# Variants of a nanobody against an asymmetrical Bis(5'-nucleosyl)-tetraphosphatase

The target is Bis(5'-nucleosyl)-tetraphosphatase [asymmetrical] from the DPANN group, and the binder is a nanobody; residues are numbered sequentially along each chain.

Target sequence: MIHEKSCGIVVYRAAGEQRLYLLLHYEEGHWDFTKGHVEKNESESQTALREAQEETGLEDLELRSNFHEHLEYKYVRNNQKCHKDVFFFIGKTKTENIQLSDEHIGYLWLPYAKARERLTFENAKEILDKADQFLSNKRK

Starting nanobody, the first parent sequence: QVQLVESGGGLVQPRGSLRLSCAASGFTFRIYIMSWYRQAPGKEREMVSTIIVGGGNTNYSDSVKGRFTISRDNAKNTVYLHMNSLKPEDTAVYYCNAFNGKENPWGQGTQVTVSS

The predicted pose of the binder on its target:
Amino acid sequence: MIHEKSCGIVVYRAAGEQRLYLLLHYEEGHWDFTKGHVEKNESESQTALREAQEETGLEDLELRSNFHEHLEYKYVRNNQKCHKDVFFFIGKTKTENIQLSDEHIGYLWLPYAKARERLTFENAKEILDKADQFLSNKRK
Amino acid sequence: QVQLVESGGGLVQPRGSLRLSCAASGFTFRIYIMSWYRQAPGKEREMVSTIIVGGGNTNYSDSVKGRFTISRDNAKNTVYLHMNSLKPEDTAVYYCNAFNGKENPWGQGTQVTVSS
């Protein structure tokens, strides 16, 4: 069993009174958040921020405190079983224009309900639910 | 331009305590992850602790967990490392680091020496 660890960010921005979430369209066909593998001598937050900058070009992300959520899943690659853990932060940007990496073929800024529909995987929808609840409670 | 200036290092006895400070200037402090790294003679530089702008998500290496506490004061653009129960193995140059996803500036370092 190969164990992998990735970190990502639920990215959002304010658009007037609305909150819009960033979804990336991966070349493999699915819609997901920015994320990537942890490198040696990096913290989870450093990994998340580095991968977000590489995949989106964003340099103004402010990571929010007290949100740290986890998902995990198993898959097979090259006839080997893999177990993957992904840890998510929340980050706010003021930047609308995204400069995608080669791994992505598109992006969308969507309000919560539309973002939830667009996300491909159920566990990513659950992460979005927790992120939206967290941000709505902070506004109160 | 971008500056990170560490202070608070010195000679301390085992089981003693020190507080390191890192004053930052020349950038928007709130978007940077602040970190402490250390390097002992003959060893690679290693991560000690990190903290994000909000302060709620901290990370510690296993070797310091429970003994060291990182904190930041965004009003003063300063990050701290509170070191308790110090051991000779903690002897190193401690470096302040800032990271925004692309830029990765470092301070000049401050020496911490633990001996009896």
């Amino acid at each position: 069993m190969i164990h992998e660890k990735s970190c990502g960010i639920v990215v959002y921005r304010a658009a007037g009174e609305q909150r819009l979430y960033l979804l990336l369209h991966y070349e493999e066909g699915h819609w997901d958040f920015t994320k990537g593998h942890v490198e040696k001598n990096e913290s989870e937050s450093q990994t998340a921020l580095r991968e977000a900058q590489e995949e989106t070009g964003l340099e103004d992300l402010e990571l929010r405190s007290n949100f740290h959520e986890h998902l995990e899943y198993k898959y097979v690659r090259n006839n080997q079983k893999c177990h993957k853990d992904v840890f998510f932060f929340i980050g706010k940007t003021k930047t609308e224009n995204i400069q995608l990496s080669d791994e992505h073929i598109g992006y969308l800024w969507l309000p919560y309900a539309k973002a939830r529909e667009r996300l491909t995987f159920e566990n990513a929808k659950e992460i979005l639910d927790k992120a939206d609840q967290f941000l709505s409670n902070k506004r109160k | 331009q971008v500056q990170l200036v560490e202070s608070g290092g010195g000679l301390v006895q085992p089981r003693g305590s020190l507080r390191l400070s890192c004053a930052a200037s020349g950038f928007t402090f709130r978007i940077y992850i602040m970190s402490w790294y250390r390097q002992a003679p003959g060893k690679e530089r290693e991560m000690v602790s990190t903290i994000i702008v909000g302060g709620g998500n901290t990370n510690y290496s296993d070797s310091v967990k429970g003994r060291f506490t990182i904190s930041r004061d965004n009003a003063k653009n300063t990050v701290y490392l509170h070191m308790n129960s110090l051991k000779p193995e903690d002897t190193a140059v401690y470096y302040c680091n800032a990271f925004n996803g692309k830029e990765n500036p470092w301070g000049q370092g401050t020496q911490v020496t633990v001996s009896s």

Every structure and every effect below is computed, read from a model's predicted complexes and never measured at the bench.

1. After G55->R in the second CDR loop and F99->Y in the third, does predicted binding to the target go down? Yes, it goes down, by a large margin, and the parent sequence stays as it is. In the parent, G55 only grazes the target's S65, while F99 lies against the target's Q46 and R50. With both edits the model settles on no trustworthy complex, so the new contacts can't be read. Perhaps arginine's bulk is hard to place where glycine sat, but the pair doesn't show which edit does the harm.

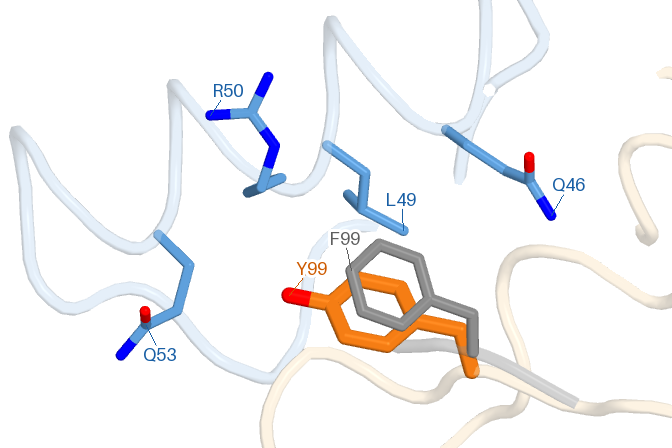
F99->Y in close-up, laid onto the parent's pose, with the old side chain gray, the new one orange and the target's Q46, L49, R50 and Q53 blue. In every panel, a dashed line is a polar contact in that particular model; a bond that most other predictions lack is treated as absent in the text.

2. How does the variant with I33->Y and S35->L, both at the first CDR, fare against the target compared with the parent sequence? It is predicted to fare far worse, so neither edit is kept. Before the change, I33 nestles among the target's S45, Q46, L49 and L63, and S35 hydrogen-bonds to the target's Q46. Afterwards the predicted complex is too uncertain to give contacts. One likely factor is that leucine has no polar side-chain group to replace serine's bond to Q46, though the larger tyrosine may matter too.

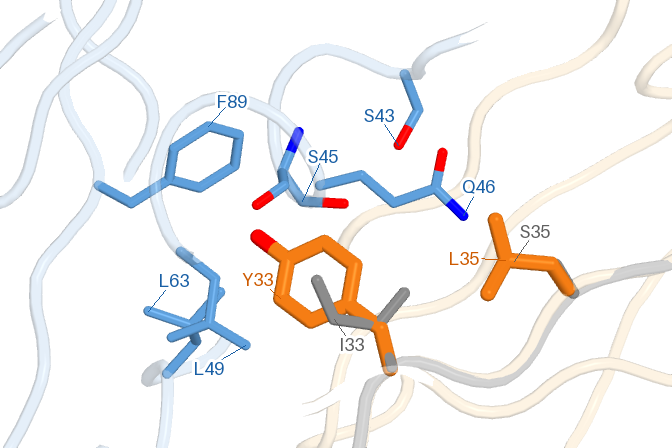
I33->Y and S35->L laid onto the parent's pose, with the target's S43, S45, Q46, L49, L63 and F89.

3. Would I33->V, a single edit in the first CDR, be considered an affinity-maturing change? Yes, it is predicted to mature affinity, and V33 joins the parent sequence. The shorter valine keeps contact with the target's S45 and L49 but gives up Q46 and L63. Nearby, the binder's F99 now reaches L49 and N100 reaches E59, while framework E44 loses its salt bridge with the target's K40. A plausible reading is that a smaller nonpolar side chain lets the third CDR sit closer.

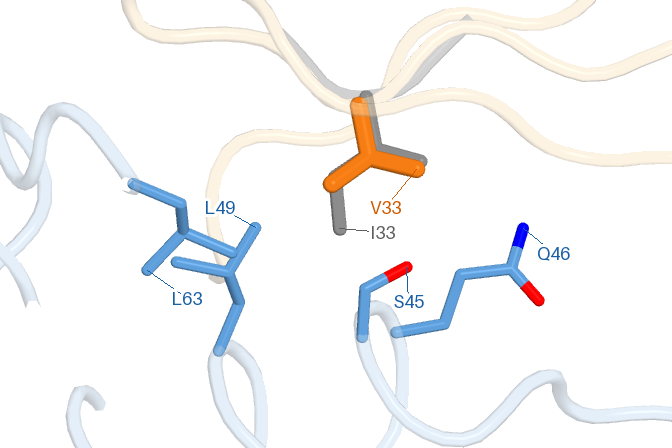
I33->V beside the target's S45, Q46, L49 and L63.

4. Can G54->S together with G56->F, both in the second CDR, be regarded as beneficial for engagement of the target? No, the pair is predicted to be strongly detrimental, and the parent sequence stands. Both glycines touch the target only lightly, G54 at L63 and S65, G56 at S65 and N66. The edited loop yields no dependable complex. Phenylalanine is large and nonpolar, which probably suits the polar S65 and N66 poorly, but the effect of G54->S can't be separated from it.

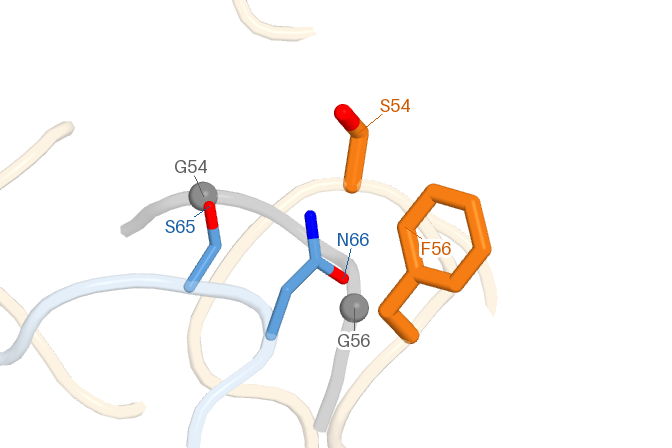
G56->F and G54->S near the target's S65 and N66.

5. Do G101->I and K102->N, neighbors in the third CDR, hurt or help the predicted binding? They hurt, and badly, so both are dropped. In the parent, G101 brushes the target's L49, R50 and Q53, while K102 rests on Q53 and E59 and forms a salt bridge with E59. The model can't place the edited binder with confidence. Asparagine is neutral, so a lost charge pair with E59 is a reasonable suspect, although isoleucine's bulk at 101 may contribute.

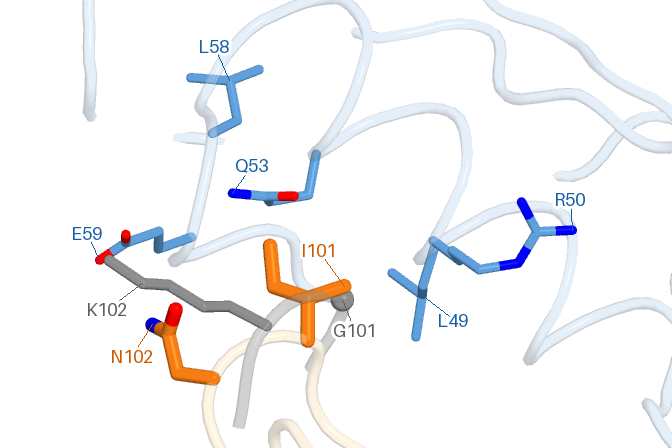
G101->I and K102->N with the target's L49, R50, Q53, L58 and E59.

6. If K102->G is made alone, is binding to the target expected to go down? Yes, it goes down a long way, and K102 stays in the parent sequence. Lysine's contacts are those just described: Q53 and the salt bridge with the target's E59. Glycine has no side chain to make either, and no reliable complex emerges. Because nothing else changes, this drop belongs to position 102, and the likeliest reason is the loss of lysine's long, positively charged side chain.

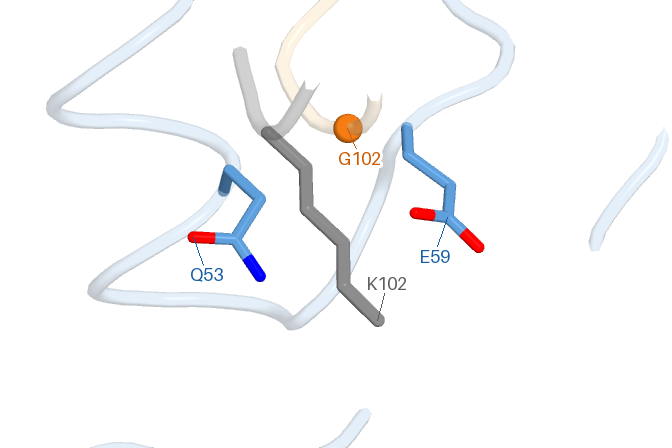
K102->G laid onto the parent's pose, with the target's Q53 and E59.

7. How does the variant with V53->W in the second CDR and E103->R in the third compare with the parent sequence? It is predicted to fare better, and both edits are carried forward. The contacts are a surprise: V53 lies against the target's E62, whereas W53 merely grazes it. E103 has no steady target contact, and R103 lightly touches E59. Replacing a negative charge with a positive one near acidic E59 may help, but such thin contacts don't settle the matter, nor do they say which edit earns the gain.

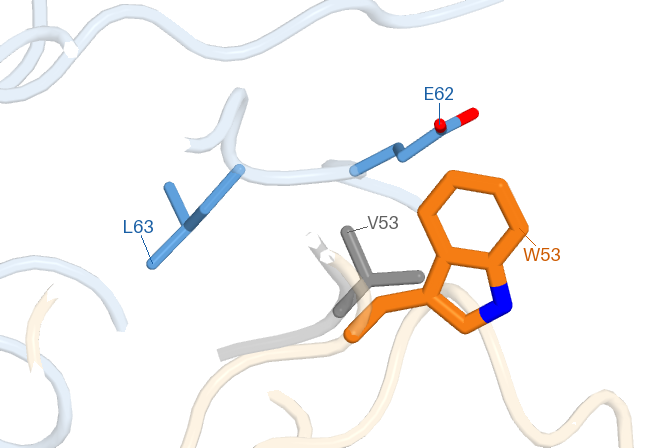
V53->W near the target's E62 and L63.

8. Would R30->Y in the first CDR, paired with G101->K in the third, count as affinity-maturing? No, the pair is predicted to erode affinity severely, and the parent sequence is unchanged. R30 packs against the target's E62 and forms a salt bridge with it, and G101 skims L49, R50 and Q53. The edited complex can't be modelled with confidence. Tyrosine lacks arginine's positive charge, so losing the pairing with E62 is a fair inference, with lysine at 101 a second possible cause.

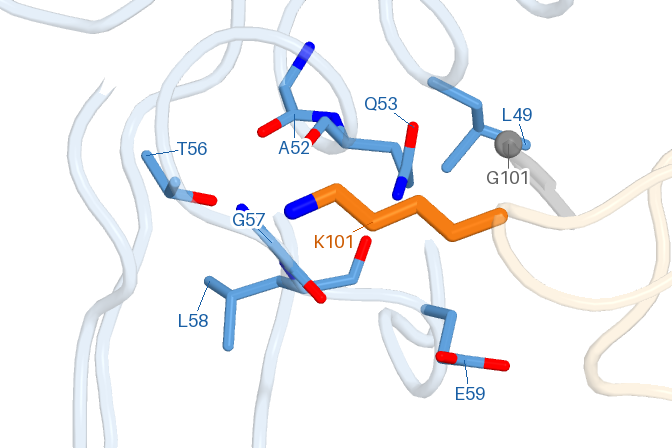
G101->K laid onto the parent's pose, with the target's L49, A52, Q53, T56, G57, L58 and E59.

9. Can N57->L in the second CDR, combined with G101->R in the third, be regarded as beneficial for engaging the target? No, the prediction is strongly detrimental, and neither edit is kept. The side chain of N57 hydrogen-bonds to the backbone of the target's N66 and packs against F89, while G101 makes its usual light contacts. No firm pose follows the edits. Leucine can't make the hydrogen bond to N66, which may explain part of the loss; arginine at 101 may explain the rest.

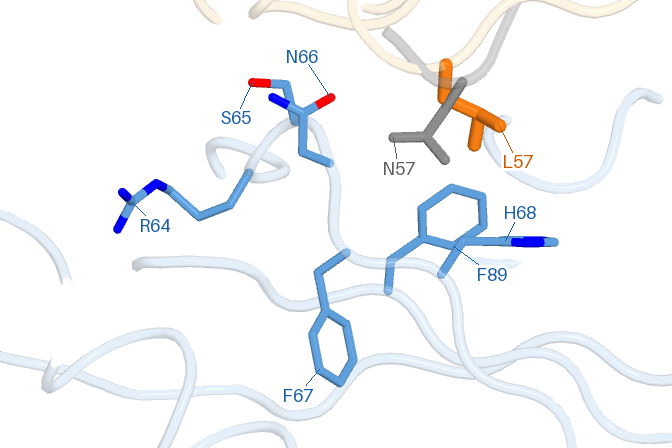
N57->L laid onto the parent's pose, with the target's R64, S65, N66, F67, H68 and F89.

10. Do G54->T in the second CDR and K102->W in the third hurt or help the predicted binding? They hurt, plainly though not drastically, and the parent sequence holds. T54 gains a hydrogen bond to the target's S65, and W102 still packs against Q53 and E59 as lysine did. Elsewhere, R30 leaves E62 and comes near the target's K94, a like charge, and N100 loses E59. Tryptophan fills the space at 102 but brings no positive charge for E59, which is one probable weakness.

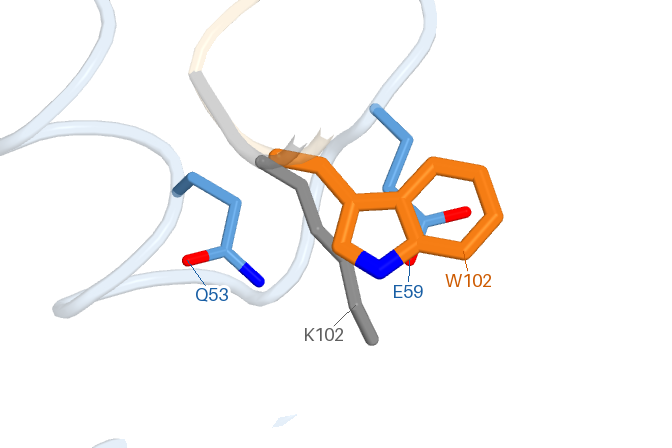
K102->W with the target's Q53 and E59.

11. After I31->Y in the first CDR and G101->L in the third, does predicted binding go down? Yes, sharply, and both edits are set aside, even though this complex shows new contacts. Y31 keeps the target's D60 and E62 but loses L61. L101 packs against Q53 and E54, and its backbone hydrogen-bonds to Q53. Meanwhile V33 trades L49 for Q46, I52 loses S65, and N100 swaps its bond to E59's backbone for one to Q53. Leucine's bulk in place of glycine may disturb the neighboring contacts, but the two edits aren't separated.

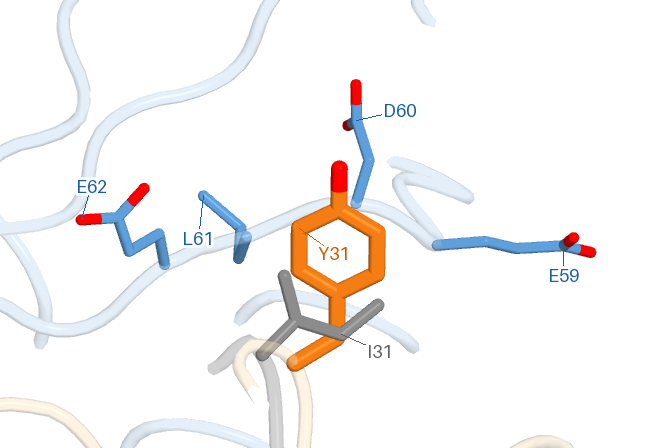
I31->Y with the target's E59, D60, L61 and E62.

12. How does the variant with I52->L in the second CDR and R103->K in the third fare beside the parent sequence? It is predicted to fare far worse, so I52 and R103 remain. I52 packs against the target's L63 and S65, and R103 touches E59 lightly. The model finds no convincing complex for the pair. Both edits are conservative: one nonpolar side chain replaces another, and lysine keeps arginine's positive charge. The contacts don't explain so large a drop.

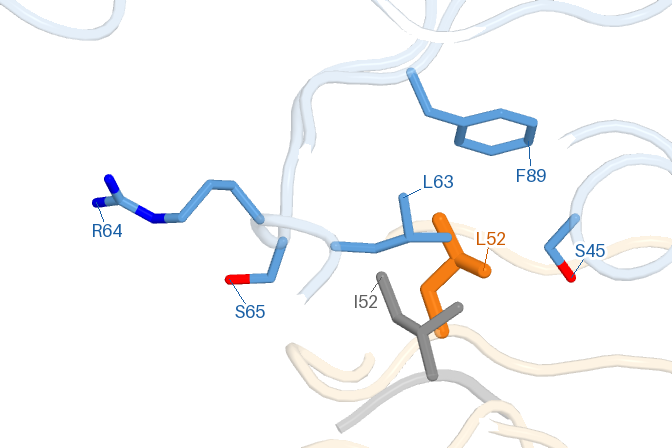
I52->L from the paired variant, with the target's S45, L63, R64, S65 and F89.

13. Would I52->L on its own be an affinity-maturing change? No, predicted affinity stays about flat, and the parent sequence keeps I52. Leucine still packs against the target's L63 but no longer against S65. The two side chains are similar in size and both nonpolar, which probably accounts for the small effect. The comparison also teaches something about the previous pair: I52->L alone doesn't reproduce its collapse, so suspicion falls on R103->K or on the combination.

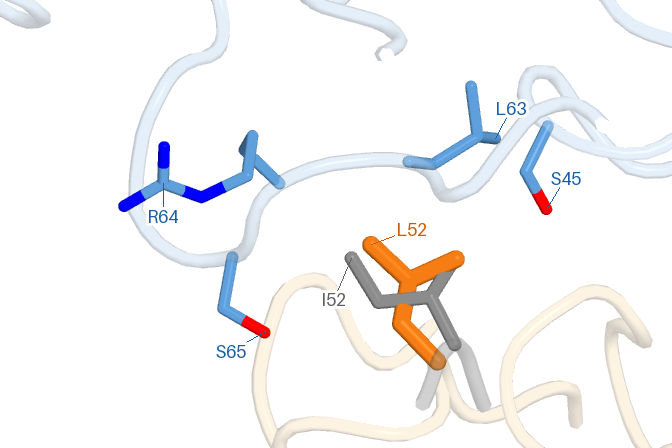
I52->L as a single edit, with the target's S45, L63, R64 and S65.

14. Can I31->M in the first CDR and W53->A in the second be regarded as beneficial together? No, the pair is predicted to be strongly detrimental, and the parent sequence stays put. I31 packs against the target's D60, L61 and E62, but M31 holds only D60. W53 grazes E62, and A53 grazes L63 instead. The whole pose shifts, and R30 loses E62, N57 loses F89 and N100 loses E59. This broad loss of contact probably underlies the drop, though which edit sets it off is unclear.

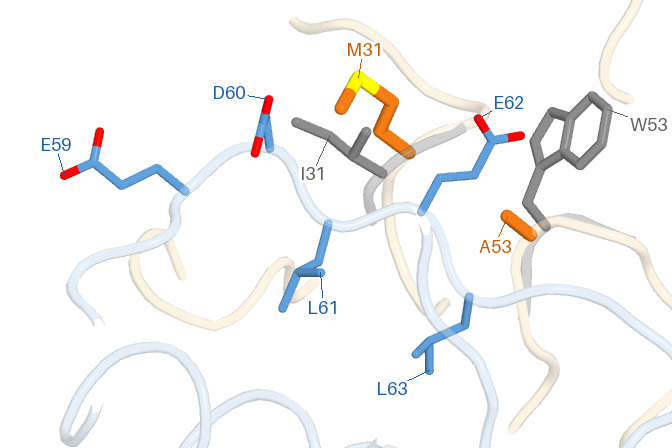
I31->M and W53->A with the target's E59, D60, L61, E62 and L63.

15. Do W53->T in the second CDR and K102->R in the third hurt or help? Neither: predicted binding is about the same, and the parent sequence isn't replaced. T53 packs against the target's E62 and its side chain hydrogen-bonds to L63's backbone, while G54 forms a backbone-to-backbone bond with L63. R102 packs against Q53 and E59 and forms a salt bridge with E59, as befits another positive side chain. Against that, R30 loses E62, I31 loses L61 and N57 loses F89, so gains and losses seem to offset each other.

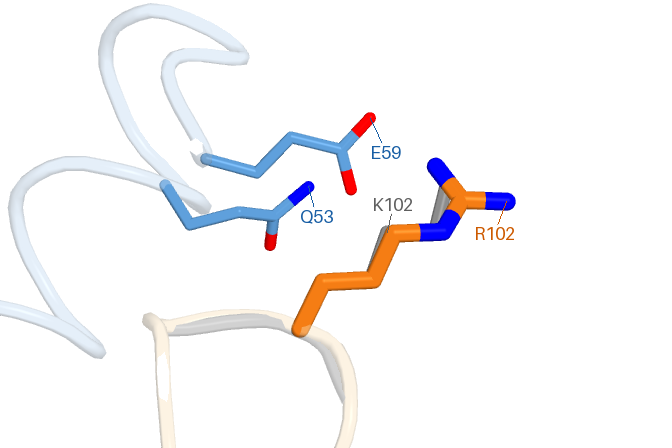
K102->R with the target's Q53 and E59.

16. With G56->D and N57->V side by side in the second CDR, is binding to the target expected to go down? No, it goes up instead, and both edits enter the parent sequence. G56 only grazes S65, whereas D56 packs against it and hydrogen-bonds to the backbone of the target's N66. V57 has no steady contact, so N57's bond to N66 and its packing on F89 are gone. Next door, T58 now hydrogen-bonds to S45 and packs against S45 and F89, while I52 loses S65. It seems that D56 and T58 take over the work N57 did, so the edits are best judged as a pair.

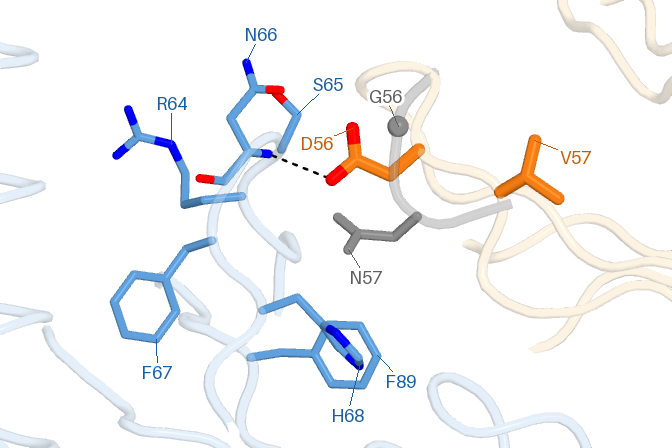
N57->V and G56->D with the target's R64, S65, N66, F67, H68 and F89.

The best design overall is this last one, carrying I33->V, V53->W, E103->R, G56->D and N57->V. It is predicted to bind far better than the starting nanobody.

Best design: QVQLVESGGGLVQPRGSLRLSCAASGFTFRIYVMSWYRQAPGKEREMVSTIIWGGDVTNYSDSVKGRFTISRDNAKNTVYLHMNSLKPEDTAVYYCNAFNGKRNPWGQGTQVTVSS

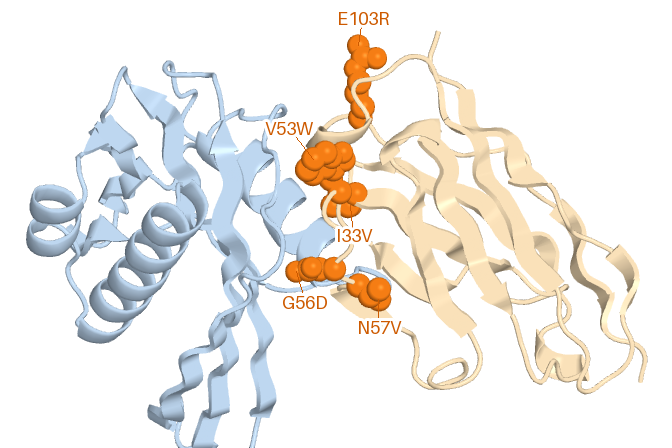
The whole complex, target pale blue and binder pale orange, with the side chains that differ from the start as orange spheres.

What does this target want from a binder? The predictions favor a positive, long side chain at 102, facing the target's E59: glycine alone fails there, and arginine, tested with another edit, holds level. They also favor keeping R30 near E62, though its replacement was tried only in a pair. At 33, a compact nonpolar side chain such as valine suits the surface around S45 and L49. F99 lies over Q46, L49 and R50 in the best design, and S35 bonds to Q46; both are sensible to keep, though neither was tested alone.

In the second CDR, position 52 accepts isoleucine or leucine against L63. Position 56 appears to want a small polar or acidic side chain that can reach S65 and N66, with T58 free to meet S45 and F89. Position 53 is less clear, since tryptophan and threonine both appear in variants that hold up.

What is best avoided? Side chains at 101 come first: isoleucine, lysine, arginine and leucine all coincide with large predicted losses, although always beside a second edit. Large nonpolar bulk at 56 and loss of charge at 102 also look risky. And a new contact is no guarantee of a gain, so weigh what the neighboring residues lose.